# Substitutions in a nanobody against a DUF3617 protein

The target is a DUF3617 domain-containing protein from Alphaproteobacteria.

Target sequence: MFNMSRSTGLYFLLSCGGLLLTSQAHAFDLNGAWATGADQCSKIFVKKGDKISFAQFSEEFGRGFVVDGNDVRGKTERCTITSRKETGDTIDFQAACASEIMATSTNLRLKILDANSVSRIFTDPAFAGMELTFYRCSM

Starting nanobody, numbered sequentially along the chain: EVQLVESGGGLVQPGRSLTLSCAASGFIIEFPPMGWYRQAPGKQRELVAAILLGVTYYADSVKGRFTISRDNAKNSIYLQMNSLRPEDTALYYCAAALGDFSYLYWGQGTQVTVSS

Folding the sequences together gives this model.
């Protein structure tokens, strides 16, 4: 008869809607354009209407990427995020990426520095531990 | 066409110095991470030194002896190797992280042999 704890357990799980409240504290919004120099955003990107694209000679001024939901675009590669895991100030992505010459699966790691800056942490053993900081563009 | 061409390897005596060069073509070297790696027979390829936007990284085994540098006008990186030891004997590779997210490119390597 104390399997009515199933009802109590259900209410406790519903009453633990606070677990849902605690999980929302770490959702970092990556949408928008990001560049290796905040002062280089207009040299790296061009905005036409709602569309952000790369300027013709953007590689002379830095690197950048544009995030739109699960779509991440670089100058030469475009990725679709297939999973995202946020642990503290670190975001780990699994992504399917493609360029004109290849398609591959990779992981991407970002470290949140503040609301307007992230560091890409290289996870490939060839460059493991290296970091490249990106700044949010006002577009 | 992307190319990385290493040069400057050779046979040297312990305690001597050697400068490796990596000439890049088909891309601008200023912004991608670039580095030097080495592989001794029977061992895994390991990082020696890397450079990203003026920040340098070194393996502990080479700190204070090796210096990486970049010359954007010549589209090249260099590895100055001082106080060479027999354990520095390896095939040395230049590498670049050329893709925005996923792609690495490697040179063919230059042999360094440190022997009496």
């Amino acid at each position: 008869m104390f399997n009515m704890s199933r009802s109590t357990g259900l209410y406790f799980l519903l009453s633990c809607g606070g677990l849902l409240l605690t999980s929302q504290a770490h959702a970092f919004d990556l949408n928008g354009a990001w560049a290796t120099g905040a002062d280089q955003c207009s040299k790296i990107f061009v905005k036409k209407g709602d569309k952000i694209s790369f300027a013709q000679f953007s590689e002379e001024f830095g690197r950048g990427f544009v995030v739109d939901g699960n779509d991440v675009r670089g100058k030469t590669e475009r990725c679709t995020i297939t999973s995202r895991k946020e642990t503290g100030d670190t975001i780990d992505f699994q992504a399917a990426c493609a360029s004109e010459i290849m398609a591959t699966s990779t992981n991407l790691r970002l470290k949140i520095l503040d609301a307007n800056s992230v560091s890409r942490i290289f996870t490939d053993p060839a460059f493991a531990g290296m970091e490249l900081t990106f700044y949010r563009c006002s577009m | 066409e992307v190319q990385l061409v290493e040069s400057g390897g050779g046979l040297v005596q312990p305690g001597r110095s050697l400068t490796l060069s990596c000439a890049a073509s088909g891309f601008i070297i200023e912004f991608p991470p670039m580095g030097w790696y080495r592989q001794a027979p029977g061992k895994q390829r390991e990082l020696v030194a890397a450079i990203l936007l003026g920040v340098t990284y070194y393996a502990d085994s080479v700190k204070g002896r090796f210096t990486i540098s970049r010359d954007n006008a010549k589209n090249s990186i260099y590895l100055q190797m001082n106080s060479l030891r027999p354990e520095d004997t390896a095939l040395y590779y230049c590498a670049a992280a050329l893709g925005d997210f996923s792609y690495l490119y490697w040179g063919q390597g230059t042999q360094v042999t440190v022997s009496s």

Every structure here is a prediction, and every outcome is computed from those structures rather than measured.

## 1. D100R

What happens when D100R reverses a charge in the binder's CDR3?

It is predicted to destabilize the complex greatly. In the parent, the best design so far, D100 hydrogen-bonds to the backbone of target K75, T76 and E77. The variant has no reliable pose, but a long, positive arginine probably cannot fit where the short carboxylate does.

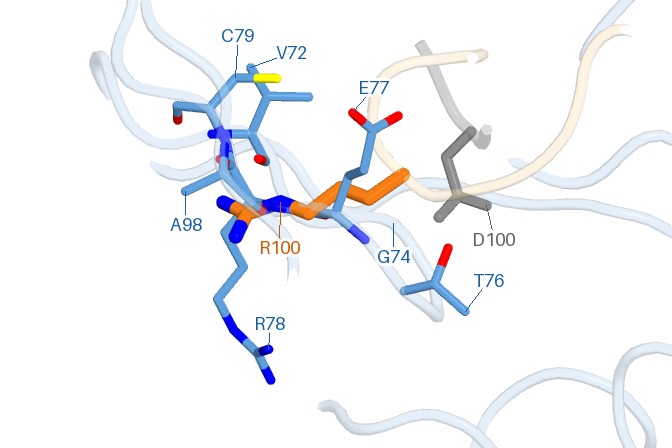
D100R overlaid on the parent's pose near target G74, T76 and E77, with the old side chain gray, the new one orange and target residues blue. These views use one predicted model apiece and draw its polar contacts as dashes; some don't hold up in repeat predictions, and the text doesn't count them.

## 2. A95M and F101Y

How does the binder fare with two larger CDR3 side chains, A95M and F101Y?

The pair is predicted to destabilize the complex severely. Binder A95 only grazes target F127, whereas binder F101 sits in a largely hydrophobic pocket that includes target F65, V72, C79 and L108. The variant cannot be placed with confidence, and this result alone does not separate the substitutions.

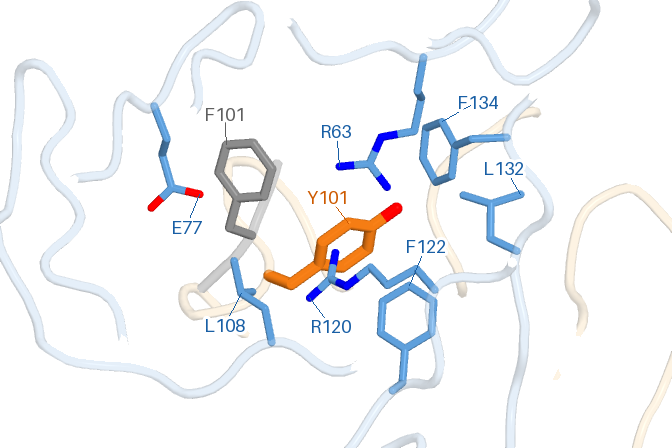
F101Y superimposed on the parent's pose, with target L108, R120 and F122.

## 3. A97W and D100N

What follows from combining A97W and D100N in CDR3?

Together they are predicted to destabilize the complex. Binder A97 rests against target F127, where tryptophan may be too bulky, and asparagine may imperfectly reproduce the hydrogen bonds of binder D100. Either could be responsible, since the new contacts are uncertain.

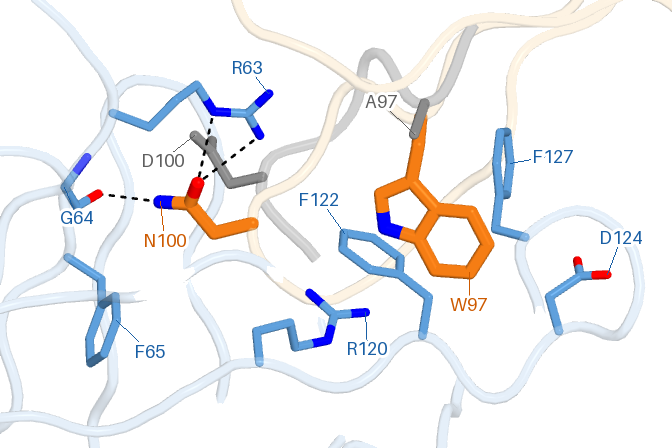
A97W and D100N with target R63, R120, F122 and F127.

## 4. F31T and Y57L

What if two aromatic rings are replaced, through F31T in CDR1 and Y57L in CDR2?

The complex is predicted to be destabilized, and no dependable pose emerges. In the parent, F31 lies along target E60, F61, G62 and R63, while binder Y57 touches target M130. Threonine would cover less surface than phenylalanine, though its share of the loss is unknown.

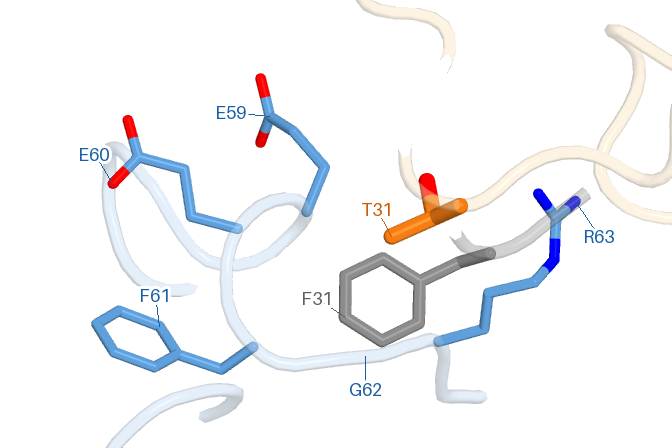
F31T beside the target stretch from E59 to R63.

## 5. F31H and P33V

How does CDR1 respond to F31H with P33V?

These substitutions are predicted to destabilize the complex strongly. Binder P33 meets the nonpolar side chains of target F122, F127 and M130. Valine lacks proline's restraint on the backbone, and histidine offers target F61 a more polar ring than binder F31 does. Without a trustworthy pose, both explanations remain tentative.

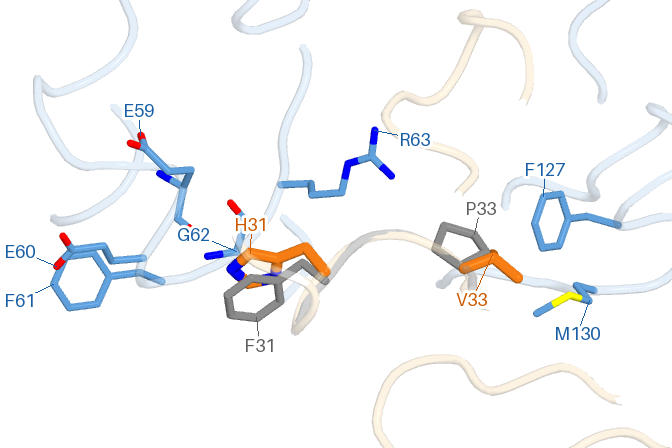
F31H and P33V laid over the parent's pose, near target F61, R63, F127 and M130.

## 6. D100S and F101S

What is the effect of placing adjacent serines in CDR3 with D100S and F101S?

A large destabilization of the complex is predicted. The binder gives up both the carboxylate that bonds to the target backbone and the ring that occupies the pocket. The new arrangement is uncertain, but presumably neither small, polar serine can fill the space beside target V72 and L108.

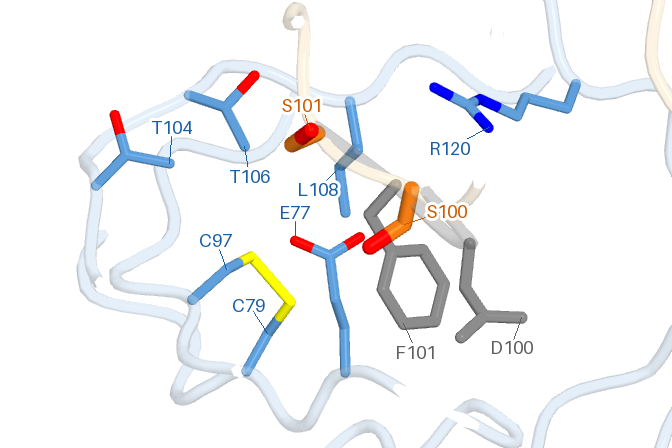
D100S and F101S overlaid on the parent's pose, with target E77, C79, T106 and L108.

## 7. F101Y

What does F101Y in CDR3 do alone?

It is predicted to destabilize the complex greatly, so variant 2's loss need not involve A95M. Tyrosine adds only a hydroxyl, yet the binder no longer settles into a credible pose. The pocket around target F65, V72 and L108 may lack room or a hydrogen-bond partner for that group.

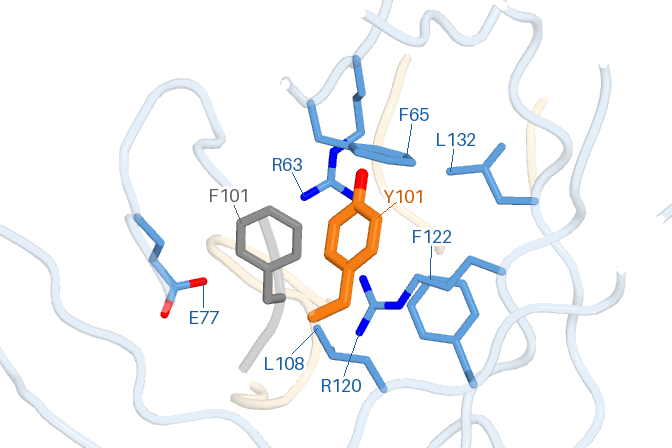
F101Y placed on the parent's pose among target F65, E77, L108 and R120.

## 8. S102A

What comes of removing a CDR3 hydroxyl with S102A?

The predicted stability of the complex is essentially unchanged, and the starting design remains the parent. Alanine loses the side-chain hydrogen bond to target E77 but keeps the backbone bond to it and the packing against target T106. The hydroxyl appears dispensable in this pose.

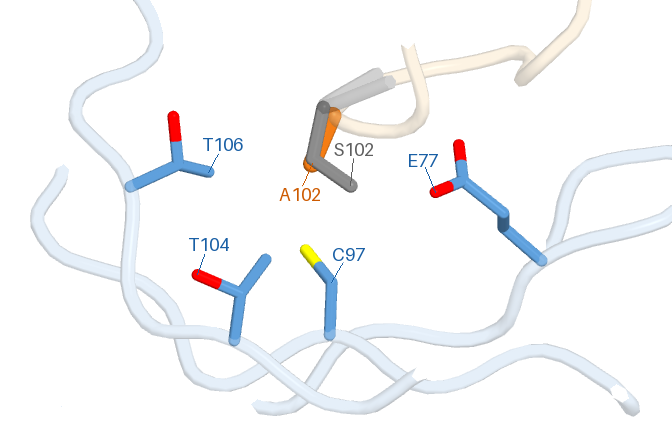
S102A with target E77, C97, T104 and T106.

## 9. A95L

How does A95L, at the base of CDR3, affect the complex?

It is predicted to stabilize the complex greatly, and this variant becomes the parent. Leucine packs against target F127, which alanine scarcely reaches. Binder L52 also gains contact with target F122 and F127, and binder Y37 hydrogen-bonds to the backbone of target P125. Filling a hydrophobic gap plausibly seats this whole patch better.

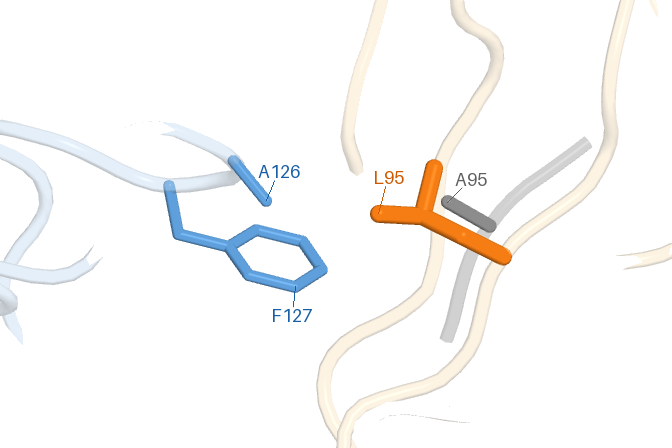
A95L next to target A126 and F127.

## 10. L53Y and L95A

What results from pairing L53Y in CDR2 with L95A in CDR3?

The combination is predicted to destabilize the complex sharply, leaving its pose in doubt. In the parent, L53 touches target L132 and binder L95 touches target F127. Undoing the previous substitution is a likely cause, although the tyrosine may contribute.

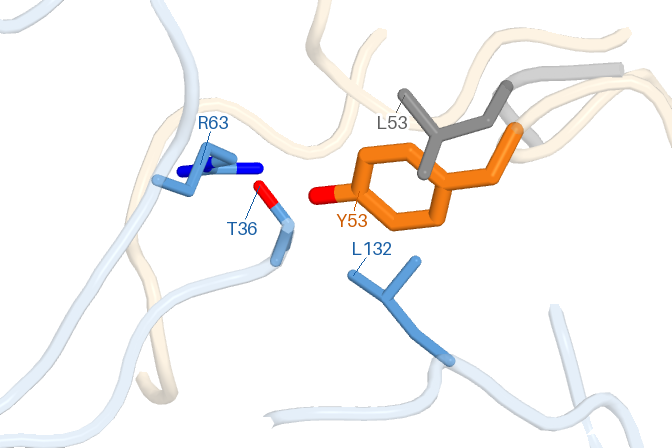
L53Y superimposed on the parent's pose near target T36, R63 and L132.

## 11. D100I and F101S

What happens when CDR3 receives D100I and F101S together?

The pair is predicted to stabilize the complex and joins A95L in the new parent. The pose shifts so that binder I100 takes over much of F101's role, packing against target V72, R73, G74, C79 and L108. Binder S101 now hydrogen-bonds to target E77 and T106. Further bonds link binder S102 to target R120 and the backbone of binder I28 to target R63, while binder Y57 leaves target M130.

The pocket thus seems to accept a hydrophobic side chain from either position. Removing a negative charge near target E77 may help too, but the two substitutions cannot be credited separately.

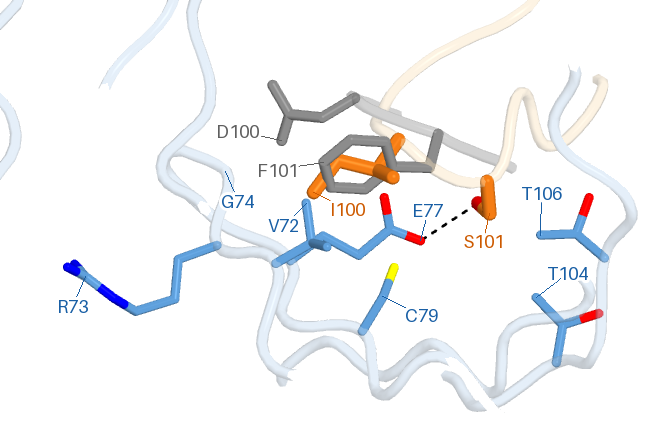
D100I and F101S with target V72, G74, E77, C79 and T106.

## 12. I28L

What does moving a side-chain branch in CDR1 with I28L do?

The complex is predicted to be about as stable as before, so the parent keeps I28. Both isomers lie against target E59 and E60 and make the backbone hydrogen bond to target R63, suggesting that the branch position matters little.

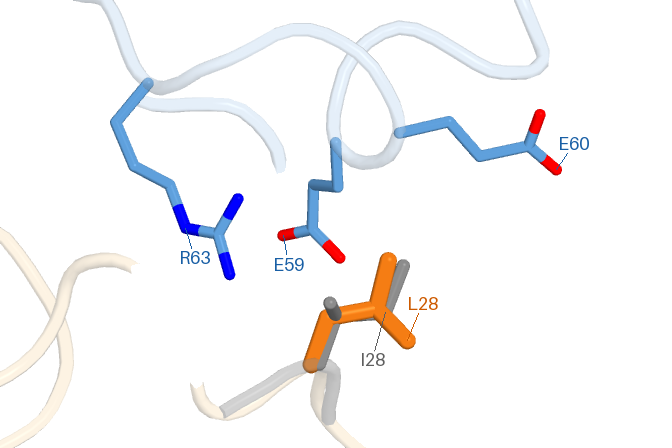
I28L beside target E59, E60 and R63.

## 13. L53Y

How does L53Y in CDR2 fare by itself?

It is predicted to destabilize the complex. Tyrosine contacts target L132 just as leucine does, but the backbone bond from binder I28 to target R63 disappears. The larger ring may nudge neighbouring CDR1 out of place.

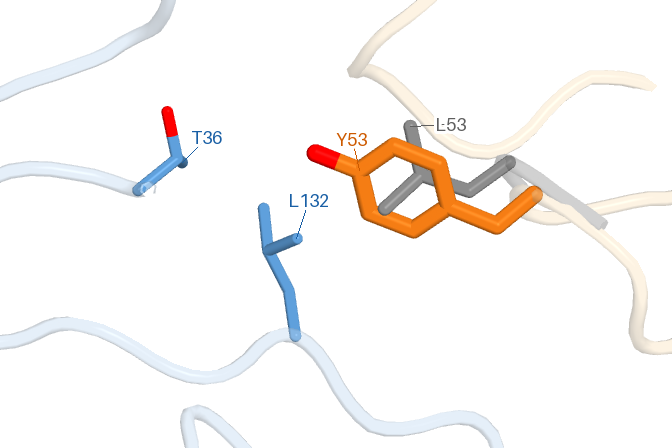
L53Y with target T36 and L132.

## 14. V55K

What if V55K adds a positive charge to CDR2?

Predicted stability stays about the same, and the parent is retained. Valine only brushes target M130, and lysine makes no lasting contact with the target. The charge can probably remain in solvent at little cost.

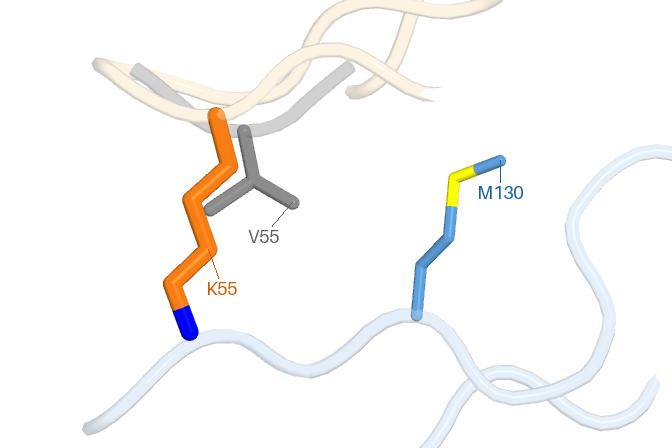
V55K shown with target M130.

## 15. F31L

What follows when F31L makes an aromatic CDR1 position aliphatic?

The substitution is predicted to destabilize the complex. Phenylalanine covers target T36, F61, G62 and R63, whereas leucine merely skims target E59 and R63. Binder I28 also loses its packing and backbone bond. New contacts elsewhere, including those from binder E30 to target K75 and T76, apparently do not compensate. The broad ring may be what holds CDR1 against this surface.

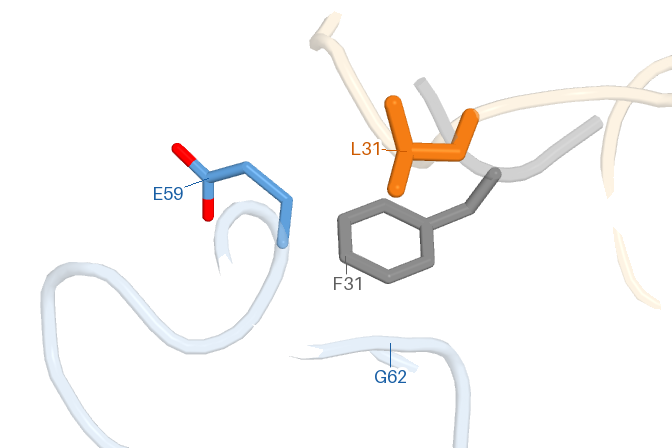
F31L near target E59 and G62, with the parent laid onto the variant's pose.

## 16. Y57N

How does the smaller, polar side chain of Y57N in CDR2 affect the complex?

It is predicted to stabilize the complex and is carried forward. In the parent, Y57 has no persistent target contact, and asparagine only grazes target M130. Binder L104 meanwhile loses contact with target A126. These contacts do not explain the gain.

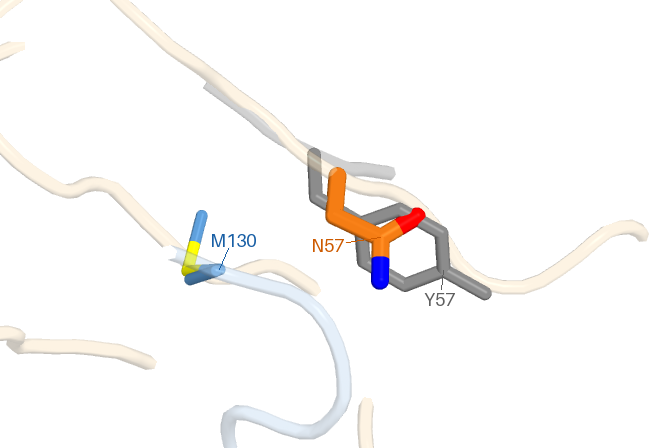
Y57N alongside target M130.

## 17. I100S

What is the effect of I100S in CDR3?

It is predicted to destabilize the complex greatly, so the parent keeps I100. Serine hydrogen-bonds to target E77 but gives up the pocket packing and the backbone bond to target R120. The pose shifts, and the backbone bonds from binder I28 to target R63 and from binder S101 to target T106 are lost. As in variant 6, two serines seem to leave the pocket unfilled.

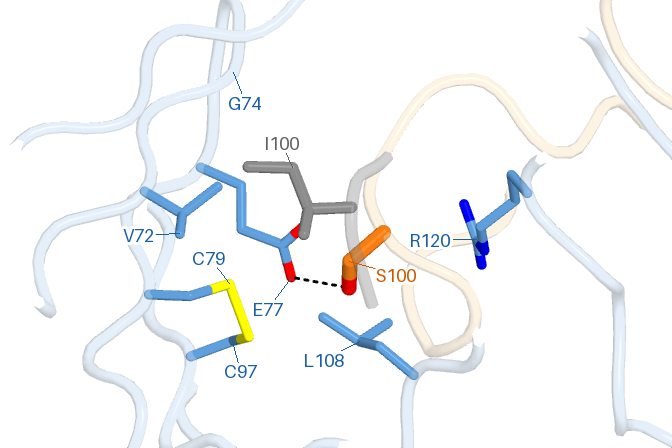
I100S among target V72, E77, C79, L108 and R120.

## What this target wants from a binder

The best design carries Y57N, A95L, D100I and F101S. Its interface is modelled with confidence, and its complex is predicted to be far more stable than that of the starting design.

Final sequence: EVQLVESGGGLVQPGRSLTLSCAASGFIIEFPPMGWYRQAPGKQRELVAAILLGVTNYADSVKGRFTISRDNAKNSIYLQMNSLRPEDTALYYCLAALGISSYLYWGQGTQVTVSS

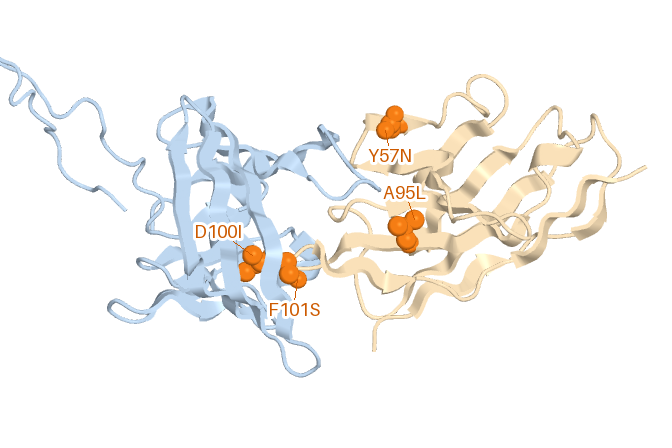
The whole final complex, with the target pale blue, the binder pale orange and the side chains that differ from the start as orange spheres.

The predictions favor a nonpolar CDR3 side chain in the pocket at target V72, C79 and L108. Binder F101 can serve, but I100 with S101 does better, supported by hydrogen bonds to target E77, T106 and R120. They also favor close hydrophobic packing around target F127, notably from leucine at binder position 95, alongside binder P33, A50, A97 and L104. Binder L52 and L53 extend that cover to target L132, and phenylalanine is the preferred residue tried at binder position 31, against target F61 to R63.

The binder's edges appear more permissive: position 28 accepts isoleucine or leucine, position 55 accepts lysine, and position 57 does better with asparagine than tyrosine. The predictions argue against arginine at binder position 100, tyrosine at 101 or 53, serine at both 100 and 101, alanine at 95, and removing the ring at 31.